Side-chain changes in a minibinder directed at CheR

The target is the chemotaxis protein methyltransferase CheR from Gemmataceae, or possibly one domain of it.

Target sequence: MSPGPVTLRVLVVDDNRDAADTLADLLRLYGADVRACYSAETALAQLGTFDFQAAILDIHMPGVDGCELAQRLRAATPARLLLVALTGVSDDAARRRTAEAGFDLHLTKASASDILVAALAAFGRWLVENRPADDHHFDDTSRAPN

Starting binder sequence: MPSLKEILLILKEAYENMKEIFEIRKRARGGGPESDYDRAFEDFLDFLKDTIDELEEEVDEEEQ

Predicted starting complex, target first:
Amino acid sequence: MSPGPVTLRVLVVDDNRDAADTLADLLRLYGADVRACYSAETALAQLGTFDFQAAILDIHMPGVDGCELAQRLRAATPARLLLVALTGVSDDAARRRTAEAGFDLHLTKASASDILVAALAAFGRWLVENRPADDHHFDDTSRAPN
Amino acid sequence: MPSLKEILLILKEAYENMKEIFEIRKRARGGGPESDYDRAFEDFLDFLKDTIDELEEEVDEEEQ
Repeated sequence: MSPGPVTLRVLVVDDNRDAADTLADLLRLYGADVRACYSAETALAQLGTFDFQAAILDIHMPGVDGCELAQRLRAATPARLLLVALTGVSDDAARRRTAEAGFDLHLTKASASDILVAALAAFGRWLVENRPADDHHFDDTSRAPN
Repeated sequence: MPSLKEILLILKEAYENMKEIFEIRKRARGGGPESDYDRAFEDFLDFLKDTIDELEEEVDEEEQ
């Protein structure tokens, strides 16, 4: 029994290309639409072209603080983005920092895949059952306009 | 291939991790207003908790 499909658009950000590609392939196996990015700059460029619902960020990328990237992604997608931090270390200071940066889930790379897939699958199900009102909610045309 | 019970334990760990992080943010807010993000995420956590409770019932039924 698997935790169910991951029916989400997902951004994976890790400067280690093999790690990013391996995680992206895993999530695609579970049904996700995934873009792998290998730098914070490339990840930010996706905001205009890829409407992702979850982002998995390696915090310890060279050059750019993964927490700063998370803050920028959260600001751009405030209510509908599941942010996951992947890190080599999970002490209290790291969890506080990731919490304050806007991450929702803090995982170590060594044991992340099962927990990550389960969380993403649950988040995807929640989005379907709790579809956002993307326009005015007081009339019957609020669900159809475009 | 994880069993139903293994899936349950994985979901519980995910829930506890996310709830801890949510509580850290809540304390950091210090009683300030809850954002739309915080409200939506709390609703997701409640949804996940309900999912876990339903799965626990399925696991209990399998073991009977």

All structures and effects on binding described here are computed estimates, and none has been tested by experiment.

(1) The first mutant changes binder Ile7 to Leu and Phe44 to Leu, and the predicted effect on binding is strongly unfavorable. Ile7 rests against the target's Met1 and Ser2, whereas Leu7 finds no lasting partner. Phe44, in the binder's second helix, lies against target Ala122, Phe123 and Trp126, and the smaller leucine loses Ala122. Either loss could be responsible. The starting design remains the incumbent, the best design so far and the basis of the next mutant.

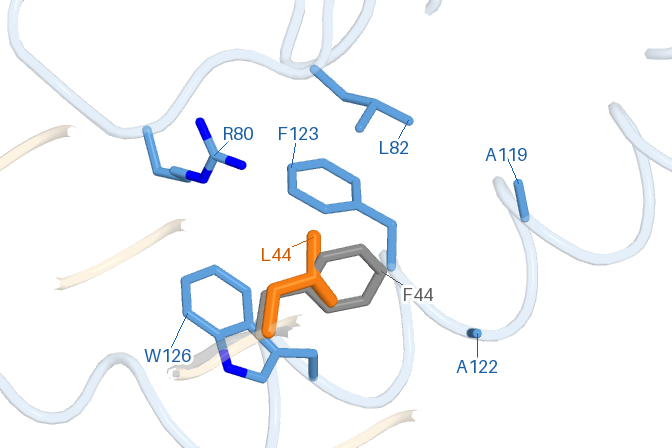
Phe44 to Leu beside target Ala122, Phe123 and Trp126, with the old side chain in gray, the new one in orange and target residues in blue. In every panel, a dashed line is a polar contact in that particular model; a bond that most other predictions lack is treated as absent in the text.

(2) Changing binder Met1 to Leu and Phe44 to Gly seems to diminish predicted affinity sharply. The mutant cannot be placed reliably on the target, so its contacts are unknown. The binder's Met1 has no stable contact to lose, which casts suspicion on Gly44: glycine removes the whole ring and tends to destabilize helices.

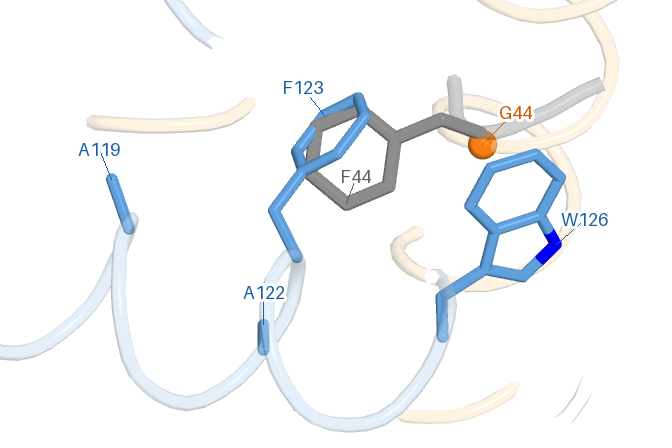
Phe44 to Gly, with target Ala119, Ala122, Phe123 and Trp126.

(3) Once Pro2, in the binder's opening loop, is changed to Phe, the modeled interaction is about as strong as the incumbent's. Proline leans on target Met1; phenylalanine forms a backbone-to-backbone hydrogen bond with that residue and lies against target Asp114. Contacts made from a probably mobile chain end may be worth little, and the change is not kept.

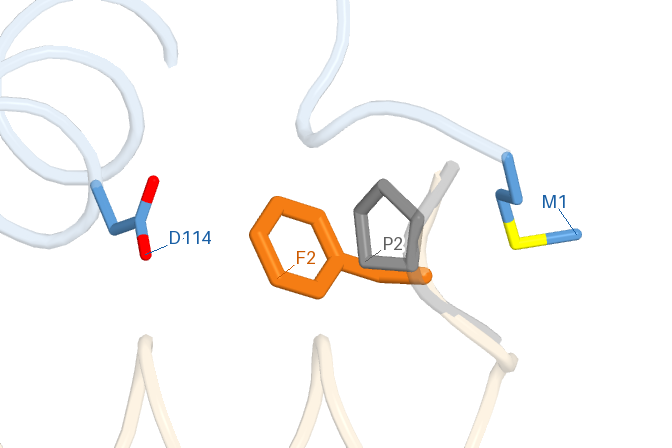
Pro2 to Phe, with target Met1 and Asp114.

(4) For binder Phe44 to Ile, the computed effect is strongly unfavorable, and no dependable bound arrangement emerges. This mutant isolates position 44 and shows that hydrophobicity alone is insufficient there. The target's Ala122, Phe123 and Trp126 probably need a broad, flat ring, an inference that also fits the leucine and glycine mutants.

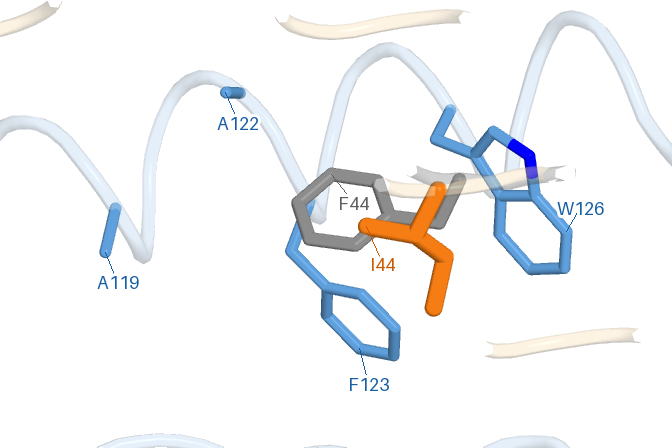
Phe44 to Ile, with target Ala122, Phe123 and Trp126.

(5) Changing Ala14 to Lys and Ile21 to Val, both in the binder's first helix, appears to lower predicted affinity greatly. The model yields no trustworthy placement. Ala14 just grazes target Leu105, Ile115 and Ala119, a nonpolar setting ill suited to a long, charged lysine. Valine shortens a side chain that meets target Ala99 and Asp104, so either change may contribute.

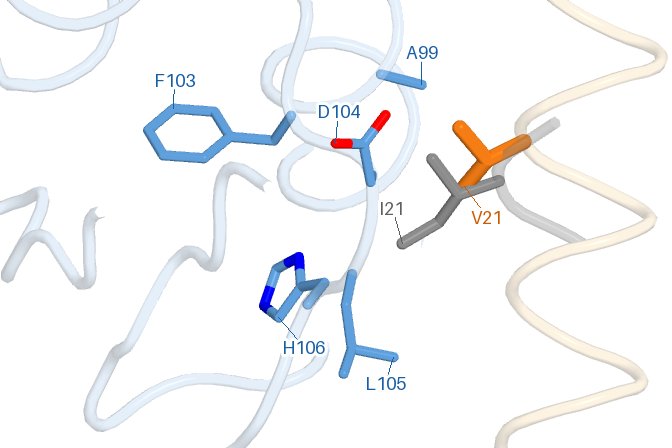
Ile21 to Val, with target Ala99, Phe103, Asp104 and Leu105.

(6) With binder Pro2 changed to Trp and Ile24 to Tyr, the predicted interaction is essentially preserved. Trp2 bonds to target Met1 backbone to backbone and touches target Pro3 and Asp114. Ile24 covers target Arg95, Arg96 and Ala99; tyrosine gives up Arg95 but reaches Glu100 and hydrogen-bonds to it. Binder Tyr37 meanwhile stops packing against target Asp104. Gains and losses may cancel, and the incumbent stands.

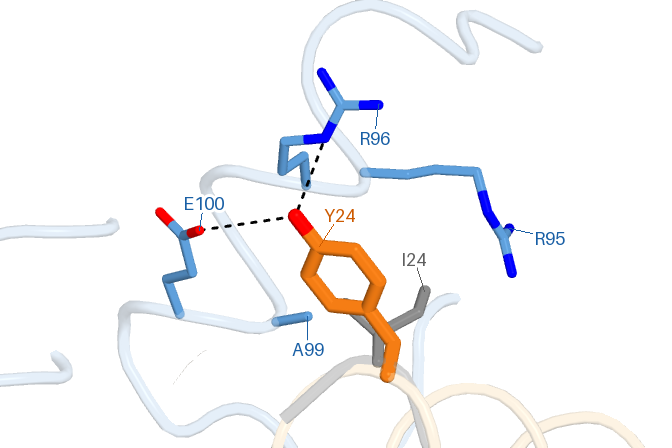
Ile24 to Tyr, with target Arg95, Arg96, Ala99 and Glu100.

(7) For binder Ile21 to Met, the predicted effect on binding is favorable. Isoleucine meets only target Ala99 and Asp104. Methionine retains these and adds Arg95, Thr98, Phe103, Leu105 and His106. Its longer, unbranched side chain presumably threads between the target's helix and neighboring strand, filling space that isoleucine cannot reach. This mutant becomes the incumbent, and Met21 is carried forward.

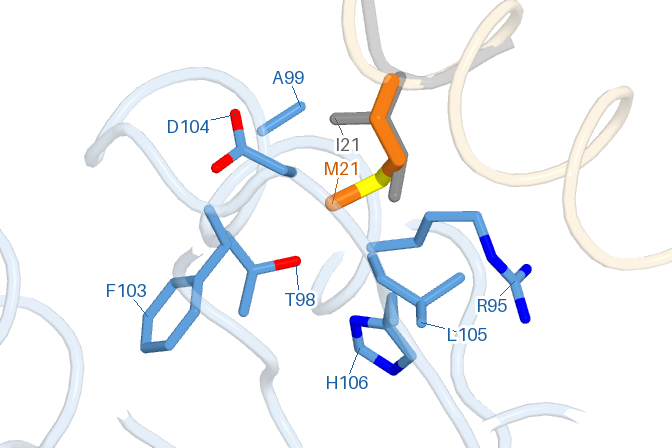
Ile21 to Met, with target Arg95, Thr98, Ala99 and Phe103 through His106.

(8) Changing binder Met18 to Trp and Ala28 to Asn seems to reduce modeled affinity severely. Trp18 keeps methionine's contacts with target Leu105 and Ala119 and adds Leu82 and Asp104. Asn28 replaces simple packing against target Glu100 with a hydrogen bond. Elsewhere, binder Ile7 leaves target Ser2, and binder Phe41 leaves target Leu82. The bulky indole may crowd its neighbors, although asparagine's poor fit to helices could also matter.

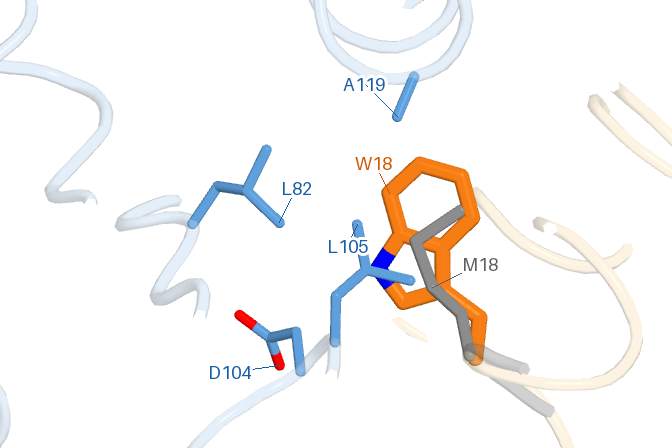
Met18 to Trp, with target Leu82, Asp104, Leu105 and Ala119.

(9) Once binder Ala14 is changed to Tyr and Asp43 to Val, the computed interaction is badly undermined. Tyr14 presses on target Leu105 and Ala119, which alanine only brushes, and hydrogen-bonds to the Ala119 backbone. Val43 still touches target Trp126 but lacks aspartate's hydrogen bond to it. Binder Met18 gains target Asp104 and binder Arg25 gains target Ala99, while binder Phe41 loses target Leu82. A shortage of room at position 14 would fit both this result and the lysine mutant, though neither isolates it.

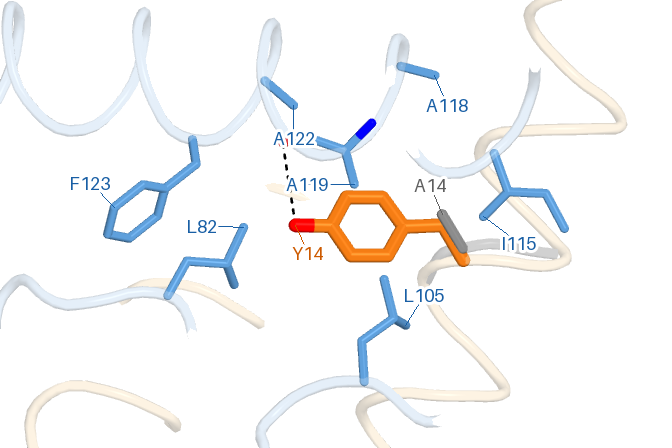
Ala14 to Tyr, with target Leu105, Ile115 and Ala119.

(10) For Glu20 to His, in the binder's first helix, the predicted effect is neutral. Glutamate holds no persistent target contact in this incumbent, while histidine settles against target Arg95. The added contact is probably too exposed to matter, and Glu20 stays.

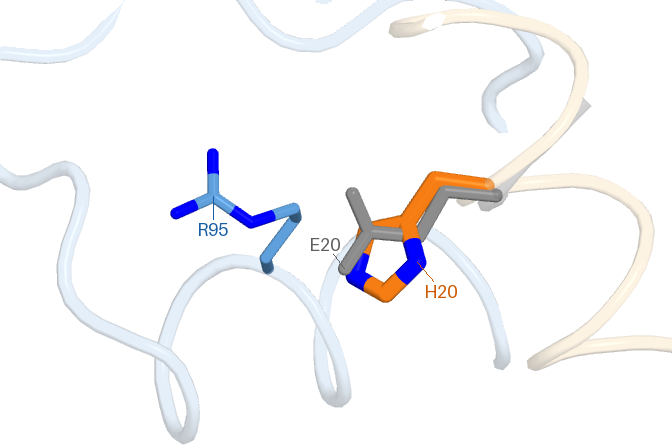
Glu20 to His, with target Arg95.

(11) Changing binder Met1 to Gly and Tyr37 to His seems to enhance predicted affinity. Neither residue at position 1 engages the target steadily. Tyr37, in the second helix, lies against target Arg74 and Ala79. His37 drops Ala79, keeps Arg74, and hydrogen-bonds to both Arg74 and Asp104, as tyrosine does in the starting design but not in the incumbent. Binder Arg25 also gains packing and a hydrogen bond to the backbone at target Ala99, while binder Phe41 loses target Leu82. A compact ring that can both donate and accept hydrogen bonds plausibly suits this charged pair, but the credit cannot be divided. Both changes enter the new incumbent.

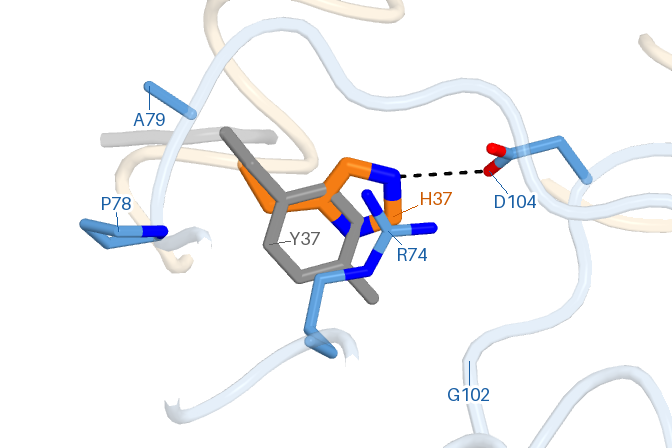
Tyr37 to His, with target Arg74, Ala79 and Asp104.

(12) Once binder Ala40 is changed to Met and Phe47 to Trp, the modeled interaction remains much as it was. Ala40 scarcely reaches target Trp126, whereas methionine contacts Arg80, Phe123 and Trp126. Trp47 keeps phenylalanine's partners, target Arg125, Trp126 and Glu129, while adding Ala122 and a hydrogen bond to Glu129. Binder Asp43 loses its hold on Trp126, perhaps offsetting these gains. Neither change is adopted.

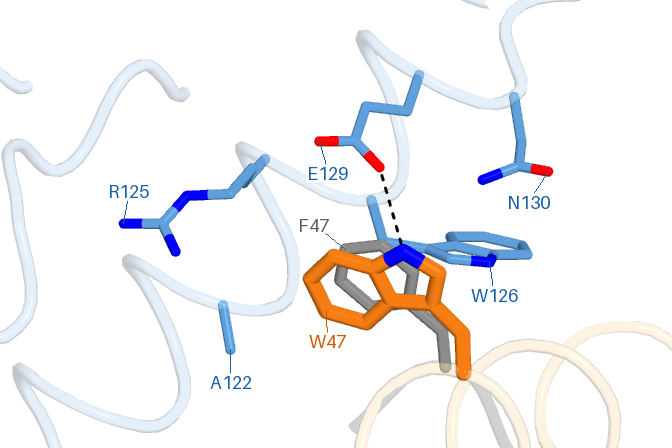
Phe47 to Trp, with target Ala122, Arg125, Trp126 and Glu129.

(13) For binder Glu20 to Gly with Ala40 to Gly, the computed effect is neutral. Glu20 now forms a salt bridge with target Arg95 but also sits near the like-charged Asp92, so glycine removes an attraction and a repulsion together. Gly40, like alanine, merely skims target Trp126. Binder Phe41 regains target Leu82, binder Asp38 comes near the like-charged target Asp104, and binder Asp43 loses its hydrogen bond to Trp126. The incumbent is retained.

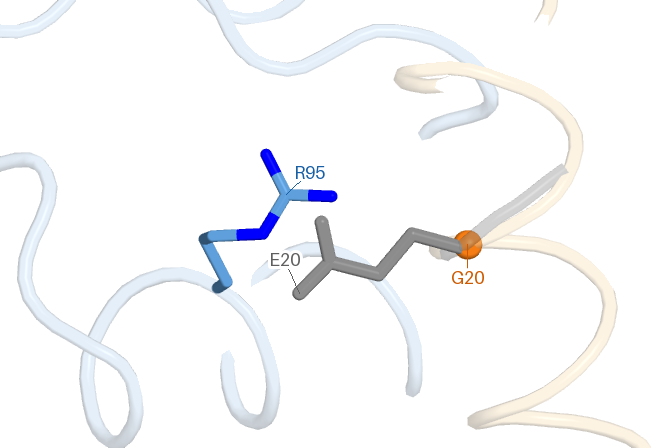
Glu20 to Gly, with target Arg95.

(14) Changing binder Leu11 to Ile and Asp43 to Glu appears to leave predicted affinity intact. Both residues at position 11 make only slight contact with target Ala118. Glu43 gives up aspartate's hydrogen bond and most of its contact with target Trp126. That bond therefore looks dispensable, which points toward Tyr14 in mutant 9, although valine could be harmful for other reasons. Neither change is kept.

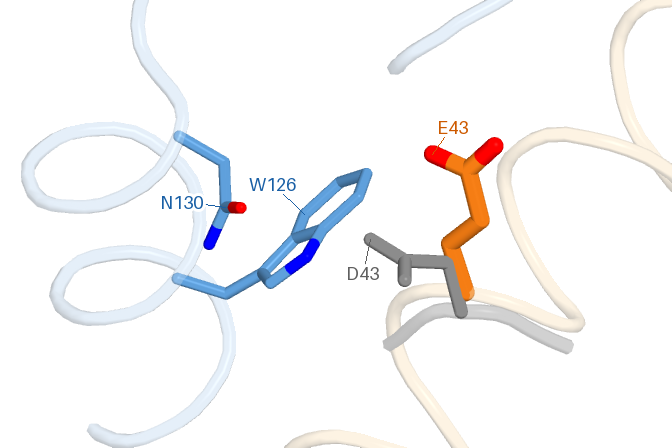
Asp43 to Glu, with target Trp126 and Asn130.

(15) Once binder Phe47 is changed to Tyr, the predicted interaction stays level with the incumbent's. The ring remains against target Trp126 and Glu129 and gains a hydrogen bond to Glu129, but it leaves Arg125, and binder Asp43 detaches from Trp126. As with tryptophan, a different aromatic ring seems to serve without improving matters, so Phe47 stays.

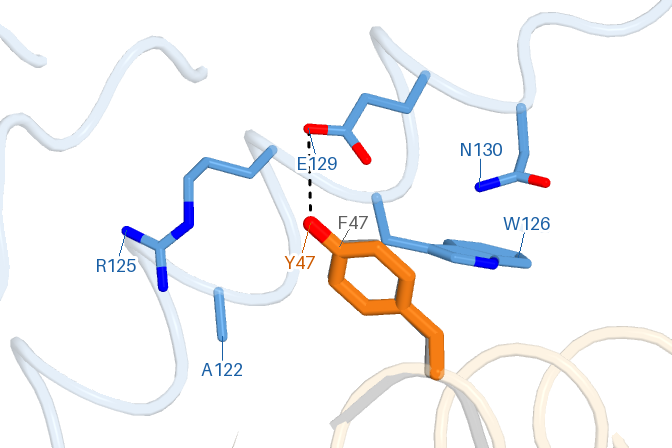
Phe47 to Tyr, with target Arg125, Trp126 and Glu129.

(16) For Phe41 to Met, in the binder's second helix, the modeled effect is neutral. Both side chains rest on target Asp104, suggesting that aromaticity is unnecessary here. Binder Met18 loses target Ala119, binder Glu20 stops packing against target Arg95, and binder Asp43 loses its bond to target Trp126, all without evident cost. The incumbent is unchanged.

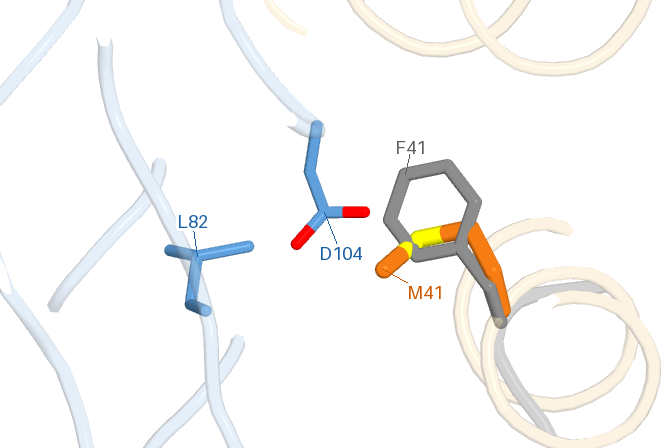
Phe41 to Met, with target Leu82 and Asp104.

(17) Changing binder Met18 to Gln and Leu48 to Val seems to leave computed affinity about the same. Glutamine, similar to methionine in length, keeps target Leu105 but loses Ala119. Val48, like leucine, lies only just within reach of target Ala122. Set beside the tryptophan mutant, this suggests that size matters more than polarity at position 18. Neither change is carried forward.

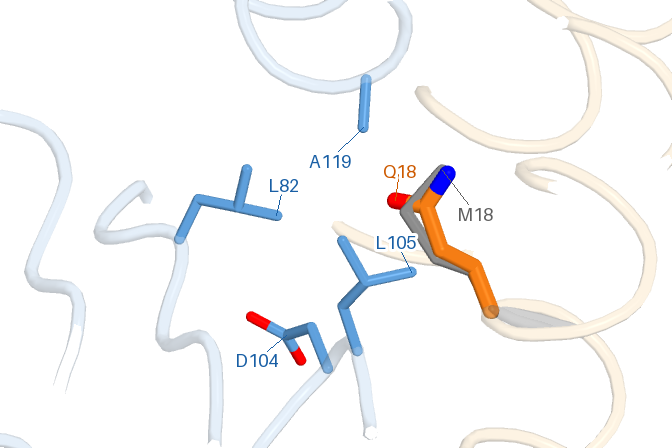
Met18 to Gln, with target Leu105 and Ala119.

The best design overall is mutant 11, which carries Met1 to Gly, Ile21 to Met and Tyr37 to His. It is predicted to bind better than the starting design, and its interface is modeled with confidence.

Final binder sequence: GPSLKEILLILKEAYENMKEMFEIRKRARGGGPESDHDRAFEDFLDFLKDTIDELEEEVDEEEQ

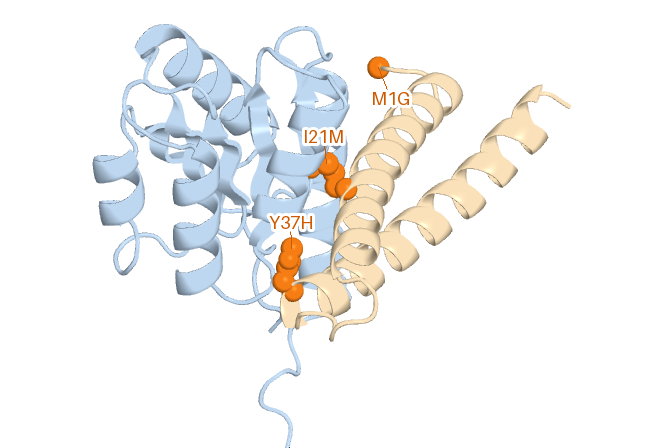
The whole final complex, with the target in pale blue, the binder in pale orange and the side chains that differ from the start as orange spheres.

The predictions favor a binder with two well-fitted hydrophobic anchors: a long, flexible methionine at position 21, reaching between target Thr98, Ala99 and Phe103 through His106, and a phenylalanine at position 44, against target Ala122, Phe123 and Trp126. Polar contacts accompany them. Binder His37, adopted together with Gly1, bonds to target Arg74 and Asp104. Binder Arg25 pairs with Asp104 and bonds to the target backbone, and binder Asn17 bonds to the backbone of target His106, although neither is varied here.

Binder position 47 accepts each aromatic ring tried, and positions 2, 20, 24, 40 and 41 tolerate substitution without a predicted gain. The models argue most clearly against replacing the ring at position 44 with an aliphatic side chain. Less certainly, because the evidence comes from paired changes, they disfavor large residues at position 14 and a bulky ring at position 18.